Designing a nanobody against a threonine/serine exporter family protein

The target is a threonine/serine exporter family protein from Enterocloster aldenensis, possibly a single domain of it.

Target sequence: MEVSRYLDLFVDIGQAMLEAGAGIHRVEDTIYRLCGAYGLGRADIFAIRSLILVTIREDTGKSYTDSRRIYGIGTNMARLEELNALSRYICRERPEAAEIDSEKGRMRGEEDEGKI

Starting nanobody, numbered sequentially rather than by an antibody scheme: QVQLVESGGGLVQAGGSLRLSCAVSGRTFDVMELGWFRQAPGKEREFVATIGVFFGSTLYADSVKGRFTISRDTAKNMVFLQMNSLKIEDTALYYCAVATKLSSSRRRIPEYYAYWGQGTQVTVSS

Modelled complex:
């Protein structure tokens, strides 16, 4: 669960970067570094203009895959600078998933329907 | 450091609308959260709304949900509070505030925010 949560958040960052006009290699590198900072396992990252696909393989052999369809790409250099700064902050400080996704984390953590 | 300047306050009749602006300058790359708080005379500073830089996720005080909208213009380093259907109890000094750390649990708490503007007065009359 925690690996999937971090993966989802990191793909959200990659999506936002791509939508702001980041190059494909930068998007892949950013997601790779975020995954590495949290020790999520071996990350295989593939991005194109319409899709981000990431698979994490843990040492246990368990794997997690997330994909994100991208519908629009613009150019927003101020936004890209913000996202780069946020990614550097996350790699340095390694906040918990809930802190990265404050609204989702608060609502999802204690109220997850996984018990059904 | 980070400097904040609010504008757009004024006198408005109940049921009316007003848009507050906050210009953010200085070390803007350190900004992780931008919020609005308010303080009526004789009351403690109260959370109004906040927006995260990371996902743009928003939180609102229950008293303003559906009436107020927070938004950003990243290119101009501005945050806005659109206030609709204003009520007399919305009368307060409105503050813009910035946090430099991420937190899920403290987004509504004034102590989470490191930098504050001087405020802009909103007065709602009957």
């Amino acid at each position: 669960m925690e690996v999937s949560r971090y993966l989802d958040l990191f793909v959200d960052i990659g999506q936002a970067m791509l939508e702001a006009g980041a190059g494909i290699h930068r998007v892949e590198d950013t997601i790779y570094r975020l995954c590495g900072a949290y020790g999520l396992g071996r990350a295989d990252i593939f991005a194109i203009r319409s899709l981000i696909l990431v698979t994490i393989r843990e040492d246990t052999g368990k794997s997690y895959t997330d994909s994100r369809r991208i519908y629009g790409i613009g150019t927003n250099m101020a936004r890209l600078e913000e996202l780069n700064a946020l990614s550097r902050y996350i790699c340095r400080e390694r906040p918990e998933a809930a802190e990265i996704d404050s609204e989702k984390g608060r609502m999802r953590g204690e109220e997850d329907e996984g018990k059904i | 450091q980070v400097q904040l300047v609010e504008s757009g306050g004024g006198l408005v009749q109940a049921g009316g609308s007003l848009r507050l602006s906050c210009a953010v300058s200085g070390r803007t790359f350190d900004v992780m959260e931008l919020g609005w708080f308010r303080q009526a005379p004789g009351k403690e500073r109260e959370f109004v709304a906040t927006i995260g830089v990371f996902f743009g996720s928003t939180l609102y005080a229950d008293s303003v949900k559906g009436r107020f909208t927070i938004s950003r213009d990243t290119a101009k380093n501005m945050v806005f509070l659109q206030m609709n259907s204003l009520k007399i109890e919305d009368t307060a000094l409105y503050y813009c505030a910035v946090a430099t750390k991420l937190s899920s649990s403290r987004r509504r708490i004034p102590e989470y925010y490191a930098y504050w503007g001087q405020g802009t007065q909103v007065t709602v009359s009957s």

All structures and outcomes here are computer predictions, with no experiment to confirm them.

What happens when the binder's serine 57 is changed to aspartate and arginine 107 to glutamine? The variant is predicted to diminish binding, so the starting design remains the template, the best design so far. Ser57 only grazes target Glu103, and Arg107 only grazes target Ser102, yet the mutated binder cannot be placed reliably. Making the binder more negative may be costly beside an acidic surface.

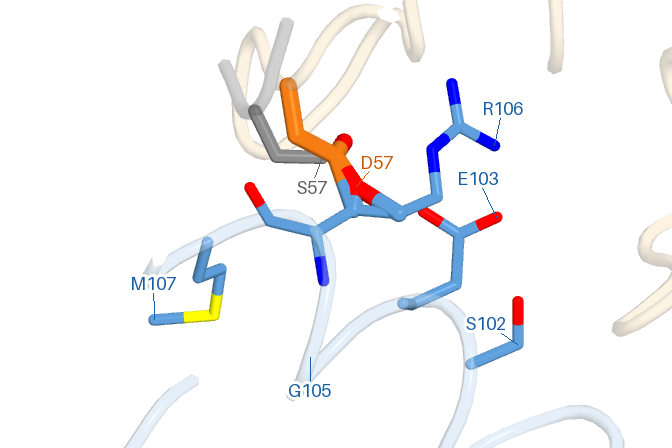
Serine 57 to aspartate near target Ser102, Glu103 and Arg106, with the old side chain gray, the new one orange and the target's residues blue. Throughout, dashed lines are the polar contacts of just the one model drawn; only those that persist from model to model count as bonds in the text.

How does the binder fare with phenylalanine 29 to alanine and phenylalanine 55 to tryptophan? The pair is predicted to be advantageous and becomes the template. Ala29 gives up most of its contact with target Ala85. Position 55, in CDR2, trades target Asp12 for Ile13, Glu103 and Lys104, and its backbone hydrogen-bonds to that glutamate. The larger ring plausibly outweighs the loss at 29, though neither mutation is tested alone.

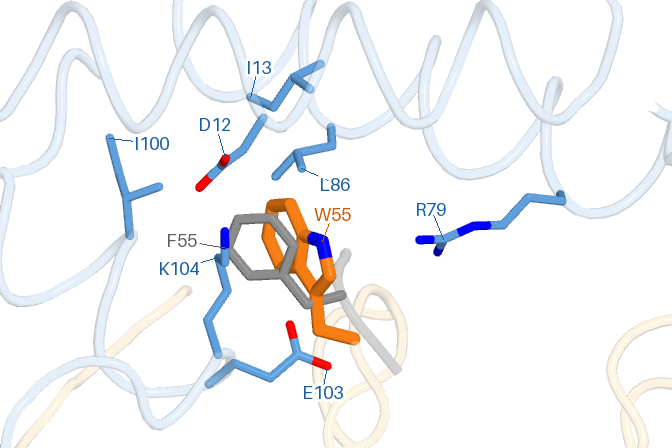
Phenylalanine 55 to tryptophan, with target Asp12, Ile13, Glu103 and Lys104.

What comes of phenylalanine 54 to methionine, serine 57 to asparagine and serine 104 to lysine? Together they are predicted to boost binding, and all three are carried forward. As the binder shifts, position 54 keeps its backbone hydrogen bond to target Arg79 and its contact with Leu86, exchanging Glu82 and Glu103 for Ile100. Trp55 now hydrogen-bonds to the backbone of target Ile100. Asn57 loses the serine's hold on target Glu103, and Lys104 retains only a backbone bond to target Glu99. A better fit on hydrophobic residues, or added positive charge, could explain the gain.

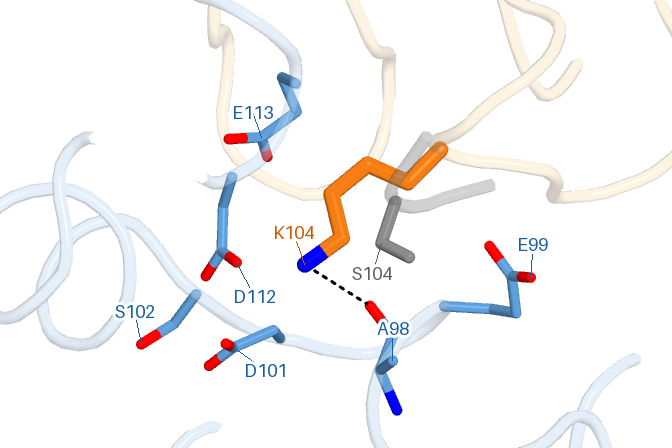
Serine 104 to lysine, with target Glu99, Asp101 and Ser102.

What if two CDR3 residues change, lysine 101 to serine and lysine 104 to serine? The variant is far less likely to bind, by the model, and the template stands. Position 101 brushes target Tyr89 either way, while Ser104 actually adds a hydrogen bond to target Glu99. These contacts do not explain the drop. Losing two positive charges near an acidic target might.

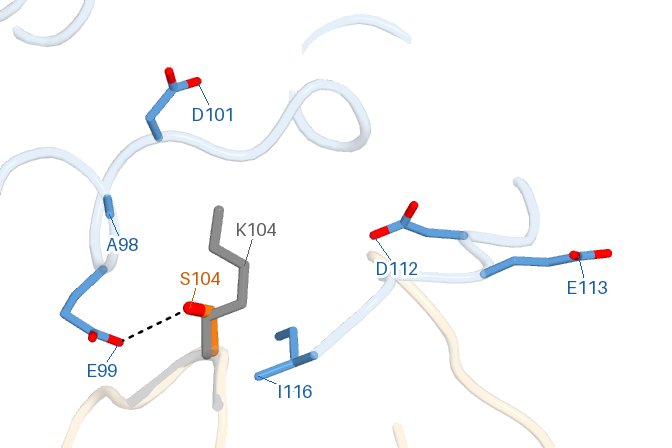
Lysine 104 to serine, with target Glu99, Asp101 and Asp112.

How do glycine 56 to phenylalanine and lysine 104 to leucine affect the template? They are predicted to be very damaging and are dropped. Gly56 has no lasting contact and Lys104 bonds to target Glu99 through its backbone, but the variant finds no dependable position. CDR2 may need glycine's flexibility, and leucine probably suits the acidic surroundings less than lysine does.

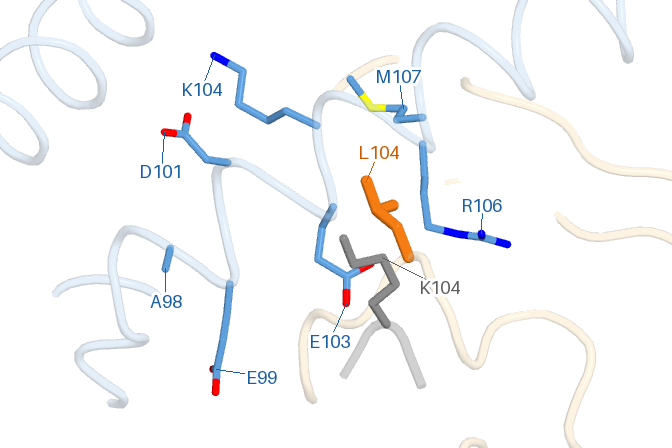
Lysine 104 to leucine, with target Glu99, Asp101 and Glu103.

What is the effect of methionine 32 to phenylalanine with tyrosine 112 to phenylalanine? This variant is more likely to bind, by the model, and takes over as the template. In CDR1, Met32 rests against target Leu86 and Tyr89, and Phe32 covers both while adding Ala85. A flat, nonpolar ring suits this hydrophobic face of a helix. Binder position 112 stays clear of the target, so Phe32 is the likelier cause, though an indirect effect is possible.

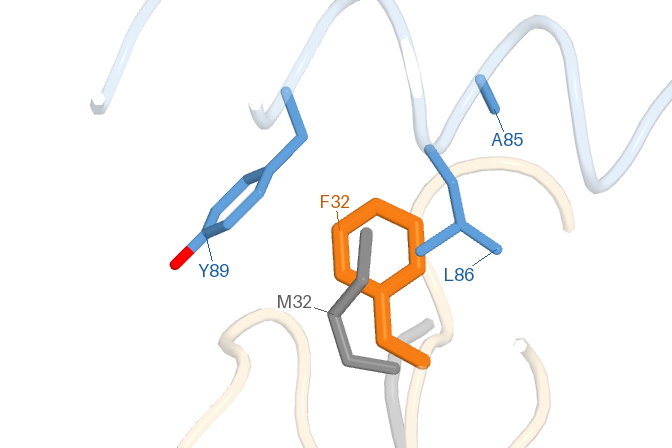
Methionine 32 to phenylalanine, with target Ala85, Leu86 and Tyr89.

Where do threonine 58 to serine, leucine 59 to proline and leucine 102 to isoleucine lead? They are predicted to diminish binding sharply, leaving the template as it is. Position 58 makes no lasting contact in either form, and Ile102 preserves the leucine's contacts with target Leu86 and Tyr89. Pro59 loses target Gly114, the binder moves, and Trp55 loses its hydrogen bond to target Ile100. Proline restricts the backbone and may distort the end of CDR2.

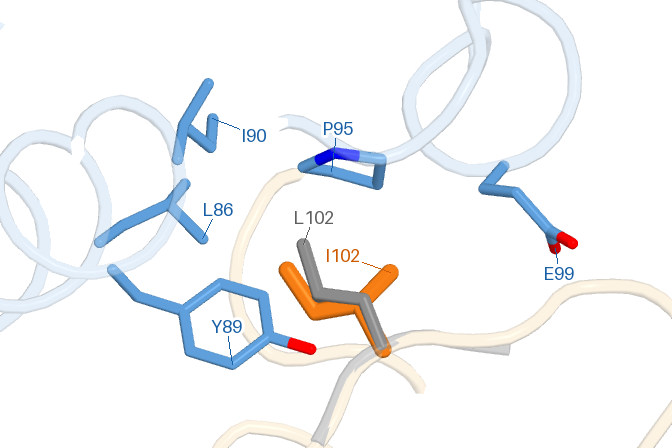
Leucine 102 to isoleucine, with target Leu86, Tyr89 and Ile90.

What follows from phenylalanine 32 to arginine, methionine 54 to isoleucine and tryptophan 55 to valine? The set is predicted to be severely damaging and is not kept. Arg32 still lies against target Leu86 and Tyr89 and hydrogen-bonds to the backbone of Ala85, but brings a charge onto a hydrophobic patch. Ile54 loses target Ile100. Val55 keeps only target Asp12, giving up Ile13, Ser102 and the bond to Ile100. The shifted binder also brings its Arg72 near the like-charged target Arg79. Thinner hydrophobic contact probably accounts for part of the loss.

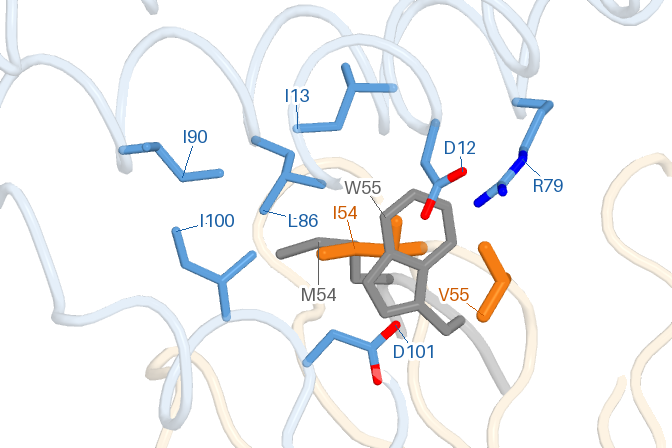
Tryptophan 55 to valine and methionine 54 to isoleucine, with target Asp12, Ile13, Leu86 and Ile100.

How about tryptophan 55 to histidine and arginine 107 to asparagine? The model finds this variant much less likely to bind, so the template holds. Trp55 spans target Asp12, Ile13 and Ser102, whereas Arg107 has no stable partner. The variant's placement is uncertain, but histidine's smaller ring presumably covers less surface, and another positive charge is gone.

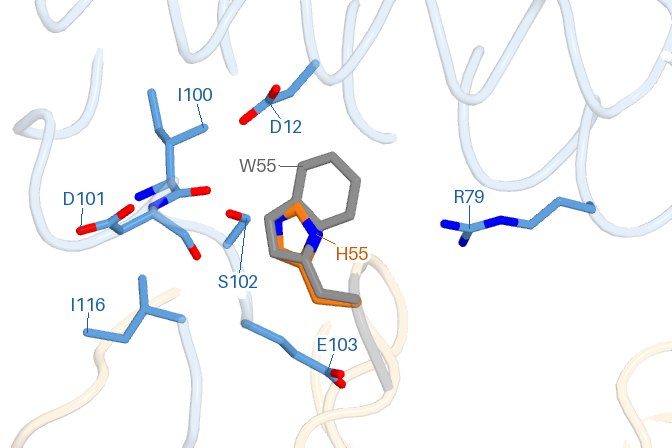
Tryptophan 55 to histidine, laid onto the earlier design's pose, with target Asp12, Ile100 and Ser102.

What do glycine 56 to leucine and asparagine 57 to alanine do? They are predicted to diminish binding greatly and are set aside. In the current template, Gly56 skims target Glu103, while Asn57 rests against it and forms a backbone hydrogen bond. Neither replacement holds any contact. Alanine still has that backbone, so the lost bond suggests a change in loop shape.

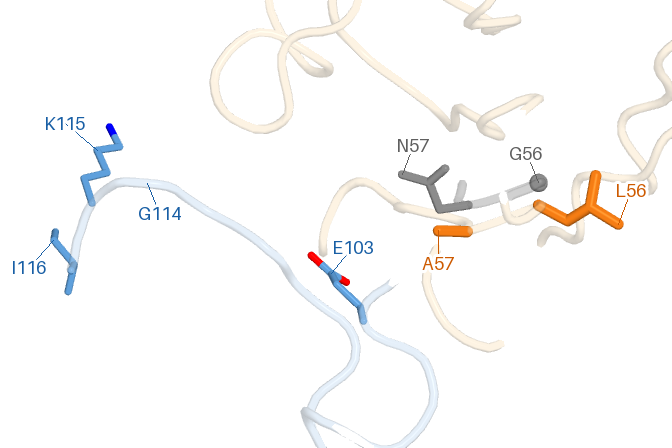
Asparagine 57 to alanine and glycine 56 to leucine, with target Glu103, Gly114 and Lys115.

What results from phenylalanine 32 to glycine, leucine 102 to phenylalanine and serine 103 to aspartate? The combination is predicted to be highly damaging, and the template is unchanged. Phe32 and Leu102 share target Leu86 and Tyr89, and the variant has no trustworthy placement. Glycine removes one of these side chains, phenylalanine may overfill the other's space, and Asp103 could repel target Glu99.

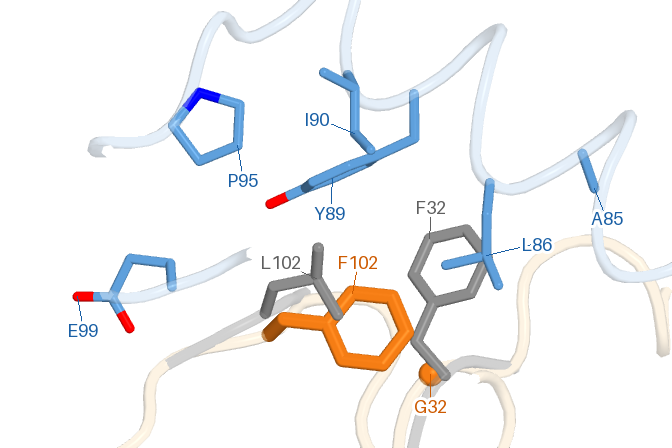
Leucine 102 to phenylalanine and phenylalanine 32 to glycine, laid onto the earlier design's pose, with target Ala85, Leu86 and Tyr89.

How does the model judge methionine 54 to glutamine, asparagine 57 to leucine and serine 103 to tyrosine? It finds the variant far less likely to bind, and none of them is retained. With no reliable complex to inspect, the reasons are tentative. Glutamine is polar where Met54 meets target Leu86 and Ile100, leucine is nonpolar where Asn57 meets target Glu103, and tyrosine adds bulk near target Glu99.

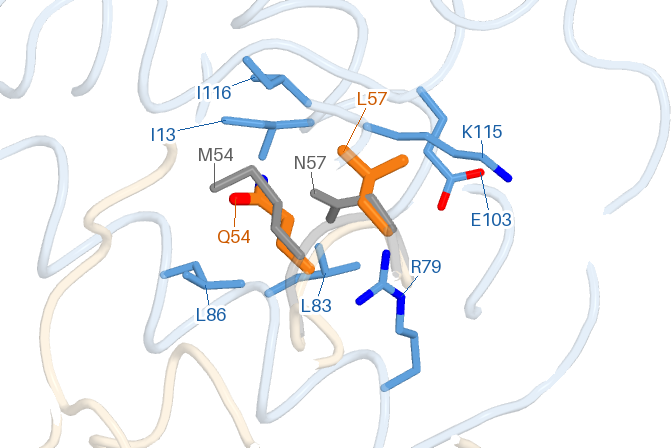
Methionine 54 to glutamine and asparagine 57 to leucine, laid onto the earlier design's pose, with target Arg79, Leu86 and Glu103.

What happens with phenylalanine 32 to leucine, leucine 59 to phenylalanine and serine 103 to glutamate? Binding is predicted to diminish steeply, so the template stays. The binder shifts, and Leu32 holds only target Tyr89, losing Ala85 and Leu86. Phe59 exchanges target Gly114 for Arg106 and Met107. Glu103 of the binder, like the serine before it, just reaches target Glu99. Poorer coverage of the helix and charge repulsion may both contribute.

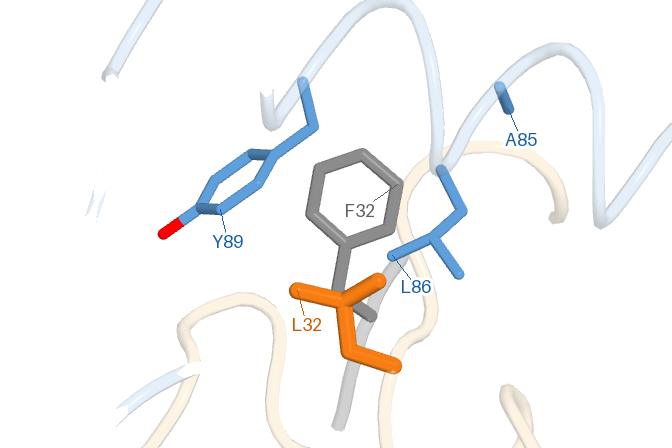
Phenylalanine 32 to leucine, with target Ala85, Leu86 and Tyr89.

What comes of glutamate 33 to tyrosine, valine 53 to threonine and leucine 102 to isoleucine? They are predicted to boost binding and form the new template. Glu33 has no regular contact, whereas Tyr33 lies against target Asp101 and hydrogen-bonds to it. As the binder resettles, Met54 and Trp55 reach that aspartate too. Thr53 keeps the backbone bond to target Arg79 but loses Glu82, and Ile102 keeps target Tyr89 while swapping Leu86 for Ile100. Replacing an acid with a hydrogen-bond donor plausibly helps. Isoleucine's presence here also suggests that its companion mutations drove the earlier loss.

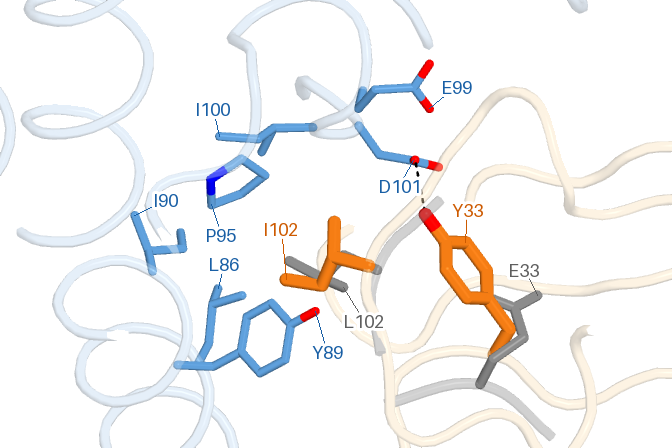
Leucine 102 to isoleucine and glutamate 33 to tyrosine, with target Tyr89, Ile100 and Asp101.

What is the effect of phenylalanine 32 to tyrosine with lysine 104 to threonine? The pair is predicted to be strongly damaging and is discarded. Phe32 covers target Ala85, Leu86 and Tyr89, and Lys104 lies along target Glu99 and Asp101, though also near Arg5. The variant cannot be placed with confidence. A hydroxyl may fit the hydrophobic patch poorly, and threonine lacks lysine's reach and charge.

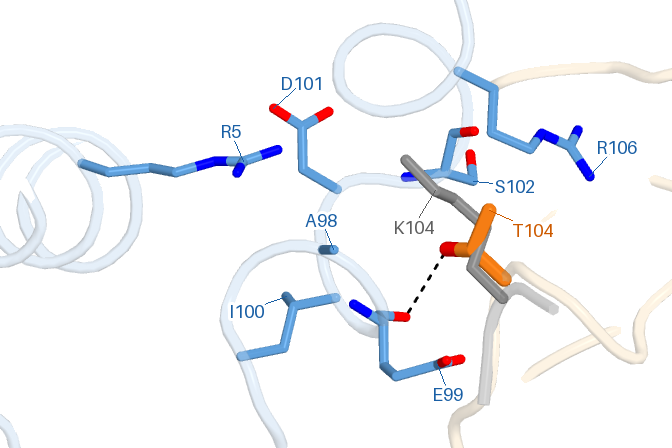
Lysine 104 to threonine, with target Arg5, Glu99 and Asp101.

The best design overall is the template that gains Tyr33, Thr53 and Ile102. It also carries Ala29, Phe32, Met54, Trp55, Asn57, Lys104 and Phe112. Its interface is modelled with confidence, and it is predicted to bind far better than the starting nanobody.

Final sequence: QVQLVESGGGLVQAGGSLRLSCAVSGRTADVFYLGWFRQAPGKEREFVATIGTMWGNTLYADSVKGRFTISRDTAKNMVFLQMNSLKIEDTALYYCAVATKISKSRRRIPEFYAYWGQGTQVTVSS

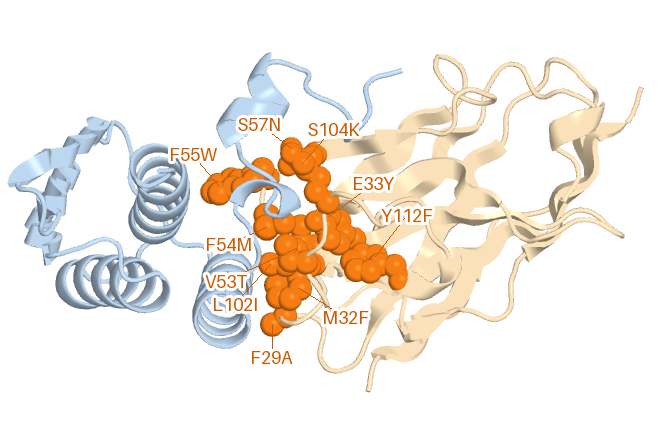
The whole final complex, with the target pale blue, the binder pale orange and the side chains that differ from the start as orange spheres.

What does this target want from a binder? The predictions favor hydrophobic cover for target Ala85, Leu86, Tyr89 and Ile100, supplied by a nonpolar ring at binder position 32, methionine at 54, and isoleucine or leucine at 102. They favor a large tryptophan at 55, reaching from target Asp12, Ile13 and Ala16 to the stretch between Asp101 and Arg106, with glycine at 56 and asparagine at 57 beside it. Backbone hydrogen bonds from binder positions 53 and 54 to target Arg79 help anchor the modelled complex.

Around the acidic residues, the predictions favor hydrogen-bond donors and positive charge. Binder Tyr33 meets target Asp101, binder Ser103, Lys104 and Ser105 line target Glu99, and binder Lys65, Arg72 and Arg108 form salt bridges with target Glu111, Glu82 and Asp112, respectively. They disfavor new acids at binder positions 57 and 103, loss of CDR3's positive charges, smaller or more polar residues at 32, 54 and 55, bulk at 56 and proline at 59. Every variant combines mutations, so each of these preferences is an inference.